User: The target is a bacterial DUF2442 domain-containing protein: MFYKIKDVKPLPEYNLLINFVNGECKQYNVASLFNKFESFKTLSNVKGLFEQVQVDSGGYGISWNDDIDLSCNELWENGRVVDYV

The starting antibody Fv is: VH: EVQLVQSGAEVKKPGASVKVSCKASGYTDDDNPMHWVRQAPGQGLEWIGGIDPELGRTKYRQKFQGRVTMTADTSTSTVYMELSSLRSEDTAVYYCARVQAKERGIVAHMFLHVWGQGTLVTVSS VL: DVQVTQSPSSLSASVGDRVTITCRSSQSINGGLGRRTWSWYLHKPGKAPQLLIYEISNRASGVPDRFSGSGSGTDFTLTISSLQPEDFATYYCMQHNRGRYTFGQGTKVEIK

This is the structural model for those sequences.
Amino acid sequence: MFYKIKDVKPLPEYNLLINFVNGECKQYNVASLFNKFESFKTLSNVKGLFEQVQVDSGGYGISWNDDIDLSCNELWENGRVVDYV
Amino acid sequence: EVQLVQSGAEVKKPGASVKVSCKASGYTDDDNPMHWVRQAPGQGLEWIGGIDPELGRTKYRQKFQGRVTMTADTSTSTVYMELSSLRSEDTAVYYCARVQAKERGIVAHMFLHVWGQGTLVTVSS
Amino acid sequence: DVQVTQSPSSLSASVGDRVTITCRSSQSINGGLGRRTWSWYLHKPGKAPQLLIYEISNRASGVPDRFSGSGSGTDFTLTISSLQPEDFATYYCMQHNRGRYTFGQGTKVEIK
């Protein structure tokens, strides 16, 4: 089952605010990936790139460019619930 | 098993529009994205664009931007593709196809799993 | 914009032959997390296209084991280890990335 994304908003300190199609809202910290996946370091090294995040067609993920993306289920499973947005 | 059933063949004059339907049938009425691919005579498969029926979110190949509109009616599990300002080179078989996704680590892979039977659109004067 | 080049455009072979079809991408799938993926489709005139291989090397349900896919970087292949009479078709590779689908131009496989 895929928890599709409705929209995404970049927040300070490499946080994302994610609204899911099912109505749930979660916050996800991308900086936790910088030491796990080399491609993600580009988000900290290239000015303005982090803020360019977009929801992929179909809502199955988000991406910053052709090389840096995350699945909707990663954001769902490892995001934390935000009670009020 | 999901099946995709498309509307019947169309004959159109240049400058007209055509609207092709694609209805999903089967056990579940899920809202997986639906994409359109065409094949002109003697040519290969060409991706046109797609729609996420739940959100109505579309993406079109740049070549078709401004001439194609995709819509969905979730109450009937049907998507539509409308192509306007038809030209003779738009003569083709138009296929709808249903996206399937697989999770791989922190990313997802997508491919066209189930295809409709195709709709012949002939554009001639 | 990804460019996909498929070769050969056509081939003639005998039943039992090993057939190899290659696709080359203008951009590597090994950048980052490997989210770009490849699939292979079989298409006969008057029929819907049929998924053969997904995620580079996985056979779709019901696809005989004579079909295999492989590749990395920019080069991807479909192999038919022993061509059968029912394998006459046009074969297409397809790359997916970010909701865009790019087909190769196709390879028509004909029997001698």

How does it sit?

Advisor: Structures and binding changes alike come from computation, not laboratory measurement. Numbering is sequential along each chain; HC and LC mark the antibody's heavy and light chains.

In CDR-H3, HC I106 nestles against target F37, F40, L70 and E74 and pairs backbones with S71. HC P33, A101 and M110 surround target Y60, while light-chain arginines form salt bridges with target D66, D67 and D69.

User: What happens in the trial of HC D31->Q with HC M110->V?

Advisor: The pair ranks better and becomes the current lead. HC Q31 keeps the backbone hydrogen bond to target K4, and HC V110 still touches target Y60. These similar contacts explain little, and neither mutation can be credited alone.

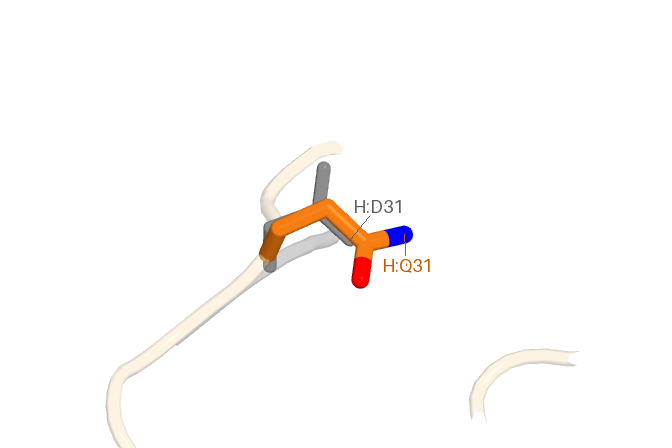
HC D31->Q, with no target residue near enough to draw; close-ups show old side chains gray, new ones orange and target residues blue. Each close-up shows one of several predicted models, with close polar atoms joined by dashes; some don't hold up in repeat predictions, and the text doesn't count them.

User: And HC E103->F?

Advisor: It is expected to enhance affinity and is carried forward. Glutamate touched target F2 and hydrogen-bonded to N73. Phenylalanine gives up that bond but lies against both residues, plus target Y60, S71 and C72. The ring probably fills this partly aromatic patch better.

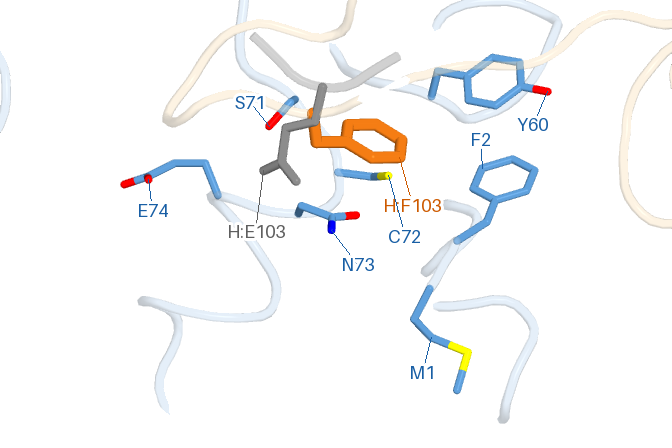
HC E103->F beside target F2, Y60, S71, C72 and N73.

User: HC P33->L with LC I29->Y?

Advisor: They rank about level, so the current lead stays. Leucine touches target G58 and Y60, as proline did. Tyrosine trades contact with target D66 for a hydrogen bond to D69, perhaps offset by lost heavy-chain bonds to target K4 and Y60.

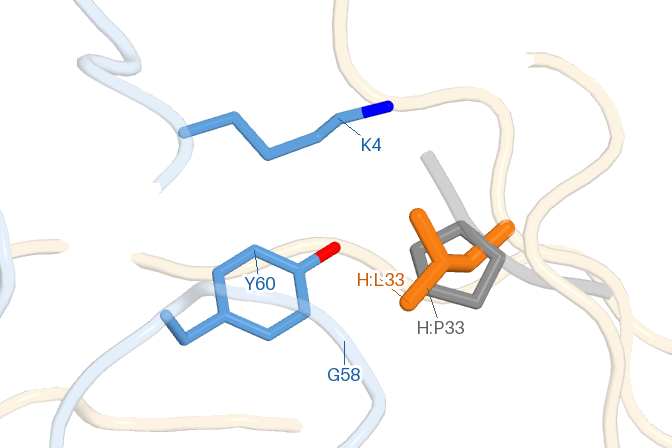
HC P33->L near target K4, G58 and Y60.

User: What about LC R98->Y?

Advisor: Predicted binding hardly changes, and it is not kept. Arginine hydrogen-bonded to target S63 and reached N65 and D66; tyrosine only rests against S63. Those extra contacts appear dispensable.

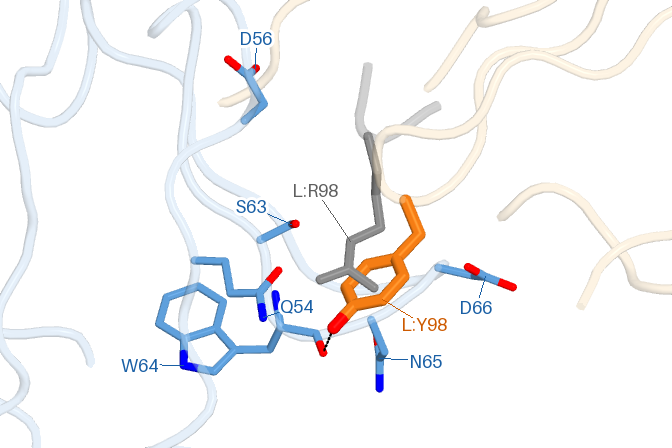
LC R98->Y near target S63, N65 and D66.

User: HC K59->T?

Advisor: This is roughly equal by the score, leaving the current lead in place. Lysine's contact with target S57 becomes a hydrogen bond from threonine, apparently an even exchange.

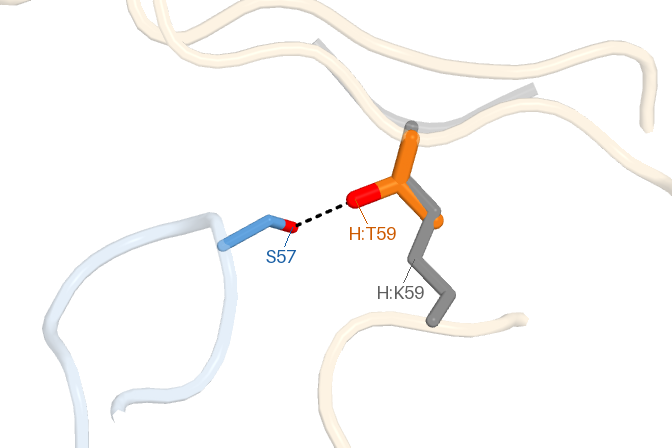
HC K59->T beside target S57.

User: LC N30->S?

Advisor: It is expected to make little difference and is set aside. Both small polar residues hydrogen-bond with target D67, asparagine through its own backbone and serine to the target's.

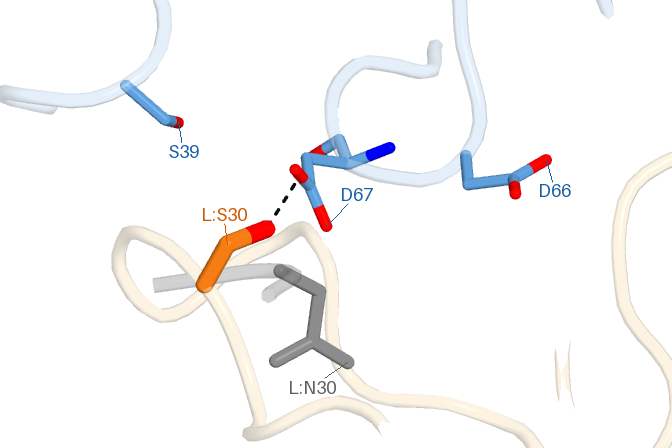
LC N30->S near target S39, D66 and D67.

User: How do HC F103->I and HC I106->F fare?

Advisor: They rank worse than the current lead. HC I103 misses target Y60 and C72. HC F106 keeps the backbone pairing and reaches target L33, but loses F40 and L70. Both positions remain hydrophobic, suggesting that shape matters, though either mutation could be responsible.

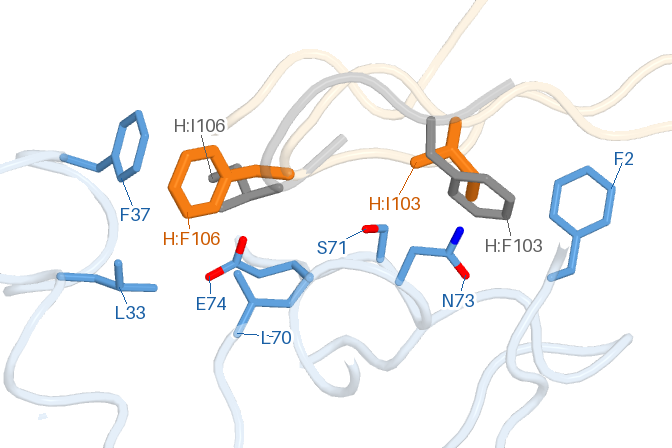
HC F103->I and I106->F among target F2, L33, F37, L70, S71 and N73.

User: HC A108->V?

Advisor: It is expected to hurt greatly. Alanine only grazed target Y60 and S71; valine presses on both and on N73. The pose shifts, and HC Q31 and N32 lose their hydrogen bonds to target K4 and Y60. There seems to be too little room for a branched side chain.

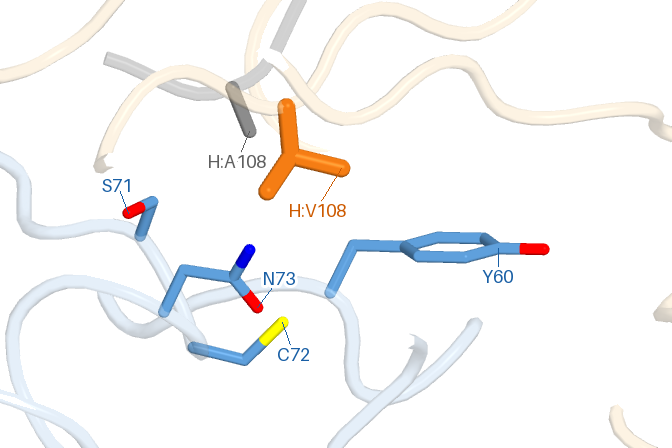
HC A108->V beside target Y60, S71, C72 and N73.

User: HC F103->R with LC N97->D?

Advisor: This is a far poorer predicted binder, with no reliable placement to read contacts from. Arginine replaces the ring that met target F2 and Y60, and aspartate puts negative charge where asparagine skimmed target D66. Either might be costly.

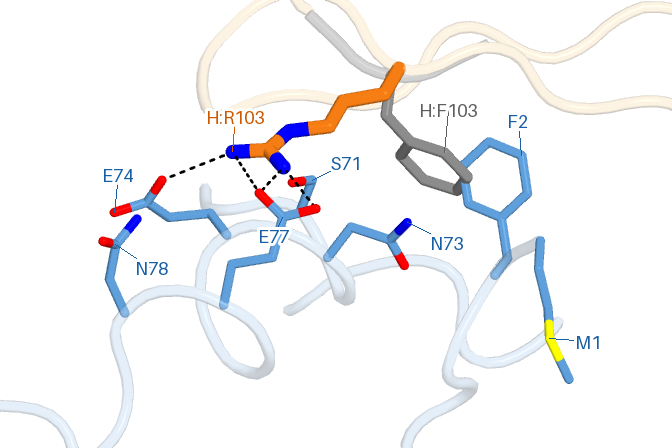
HC F103->R with target F2, S71, N73 and E74.

User: And LC R35->V?

Advisor: The ranking barely moves, so arginine stays. Valine loses the salt bridge to target D69 and the hydrogen bond to D67's backbone, but touches both residues and I68. That contact may compensate.

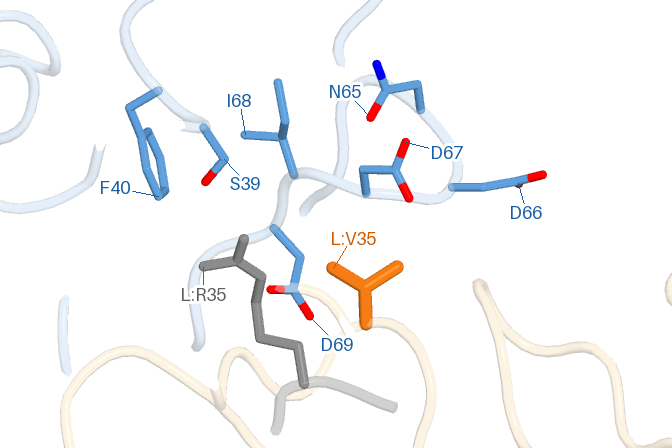
LC R35->V beside target D67, I68 and D69.

User: HC Q31->F with LC R98->S?

Advisor: The pair is inferior by the score. HC F31 loses contact with target F2 and the backbone bond to K4. LC S98 leaves target S63 and D66, hydrogen-bonding to N65 and D69 instead. Tyrosine was tolerated at LC 98, which hints that HC 31 is the problem, but neither mutation is isolated.

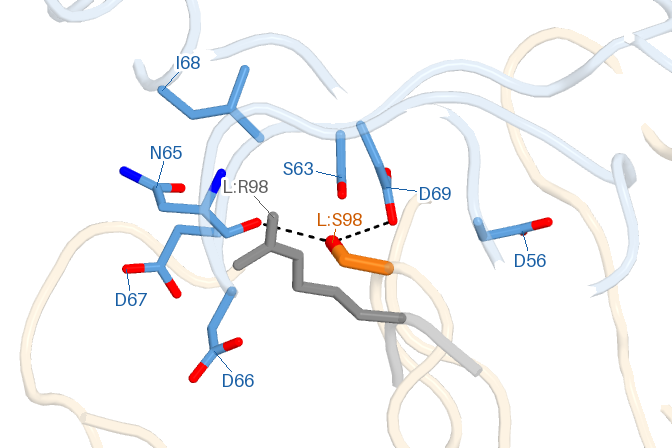
LC R98->S near target S63, N65, D66 and D69.

User: What does HC V107->P do?

Advisor: It is expected to reduce affinity sharply, and the complex cannot be placed with confidence. Valine scarcely met target S71, so lost contact explains little. Proline restricts the backbone and may disturb the pairing of neighboring HC I106 with target S71.

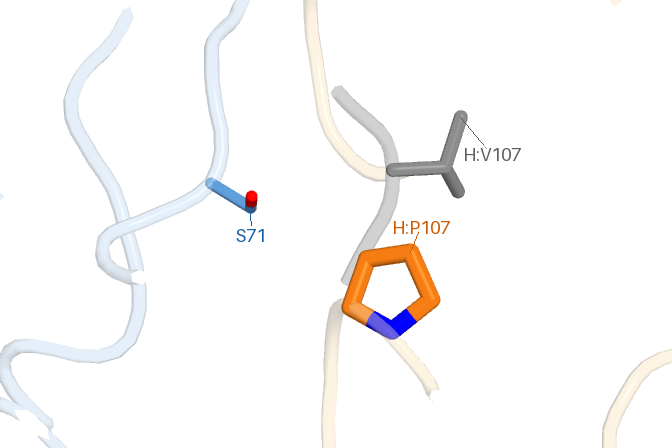
HC V107->P beside target S71, with the variant laid onto the current lead's pose.

User: HC D52->Y?

Advisor: It ranks far worse. Aspartate formed a salt bridge with target K4, whereas tyrosine lies against target G58, and HC N32 and R57 each lose a hydrogen bond. Both lost charge and added bulk could contribute.

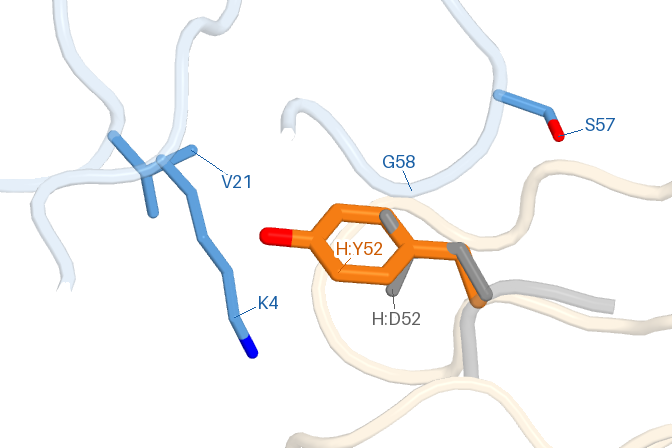
HC D52->Y near target K4, V21, S57 and G58.

User: HC P33->M with HC V110->M?

Advisor: Together they are expected to help, and this becomes the current lead. HC M33 keeps proline's contacts with target G58 and Y60, reaches S57 and adds a backbone hydrogen bond to Y60, plausibly using the amide hydrogen proline lacks. HC 110 returns to methionine, still against target Y60. Leucine at HC 33 brought no gain in its own pairing, so removing proline may not suffice, and the credit remains shared.

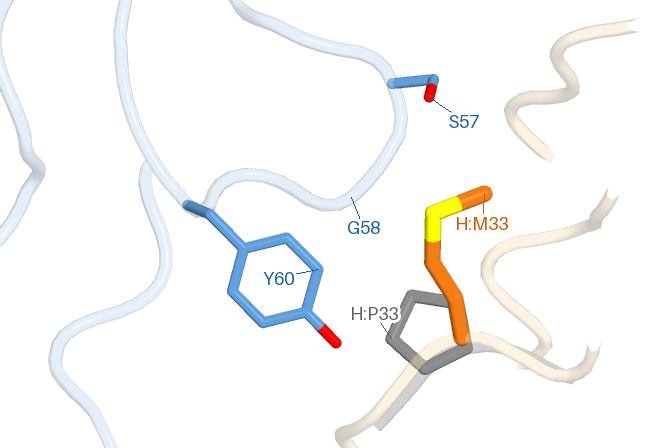
HC P33->M beside target S57, G58 and Y60.

User: HC D30->T with HC F103->L?

Advisor: This is far inferior by the score, and its placement is too uncertain to interpret. HC D30 only brushed target K4, while HC F103 met target F2, Y60, C72 and N73. Losing the ring is the likelier cause, though unproven.

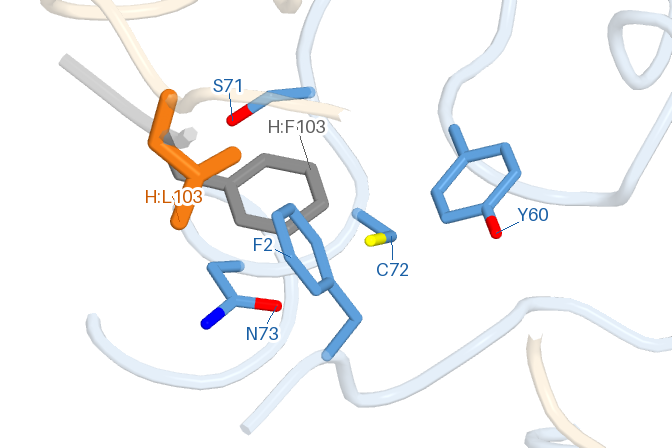
HC F103->L with target F2, Y60, S71, C72 and N73.

User: Which design is best overall?

Advisor: The one carrying HC D31->Q, P33->M and E103->F, which ranks far better than the start and has a confidently predicted interface: VH: EVQLVQSGAEVKKPGASVKVSCKASGYTDDQNMMHWVRQAPGQGLEWIGGIDPELGRTKYRQKFQGRVTMTADTSTSTVYMELSSLRSEDTAVYYCARVQAKFRGIVAHMFLHVWGQGTLVTVSS VL: DVQVTQSPSSLSASVGDRVTITCRSSQSINGGLGRRTWSWYLHKPGKAPQLLIYEISNRASGVPDRFSGSGSGTDFTLTISSLQPEDFATYYCMQHNRGRYTFGQGTKVEIK

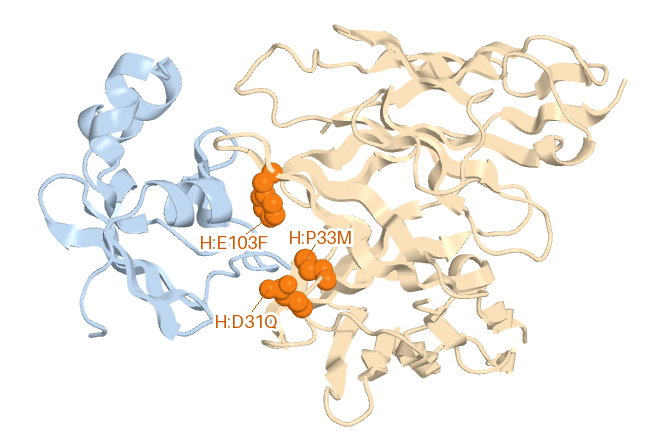
The final complex, with the target pale blue, the binder pale orange and side chains that differ from the start as orange spheres.

User: What does this target want from a binder?

Advisor: The predictions favor hydrophobic cover around target Y60 and F2: an aromatic ring at HC 103, supported by methionines at HC 33 and 110. They also favor HC I106 against target F37, F40 and L70, backbone pairing with target S71, and acidic HC D52 and polar HC Q31 beside target K4. Light-chain contacts with the target's acidic D66 to D69 stretch appear more tolerant.

They argue against extra bulk at HC 108, proline at HC 107 and tyrosine at HC 52. Replacing HC F103 also looks risky: every such variant ranks worse, though each carries a second mutation.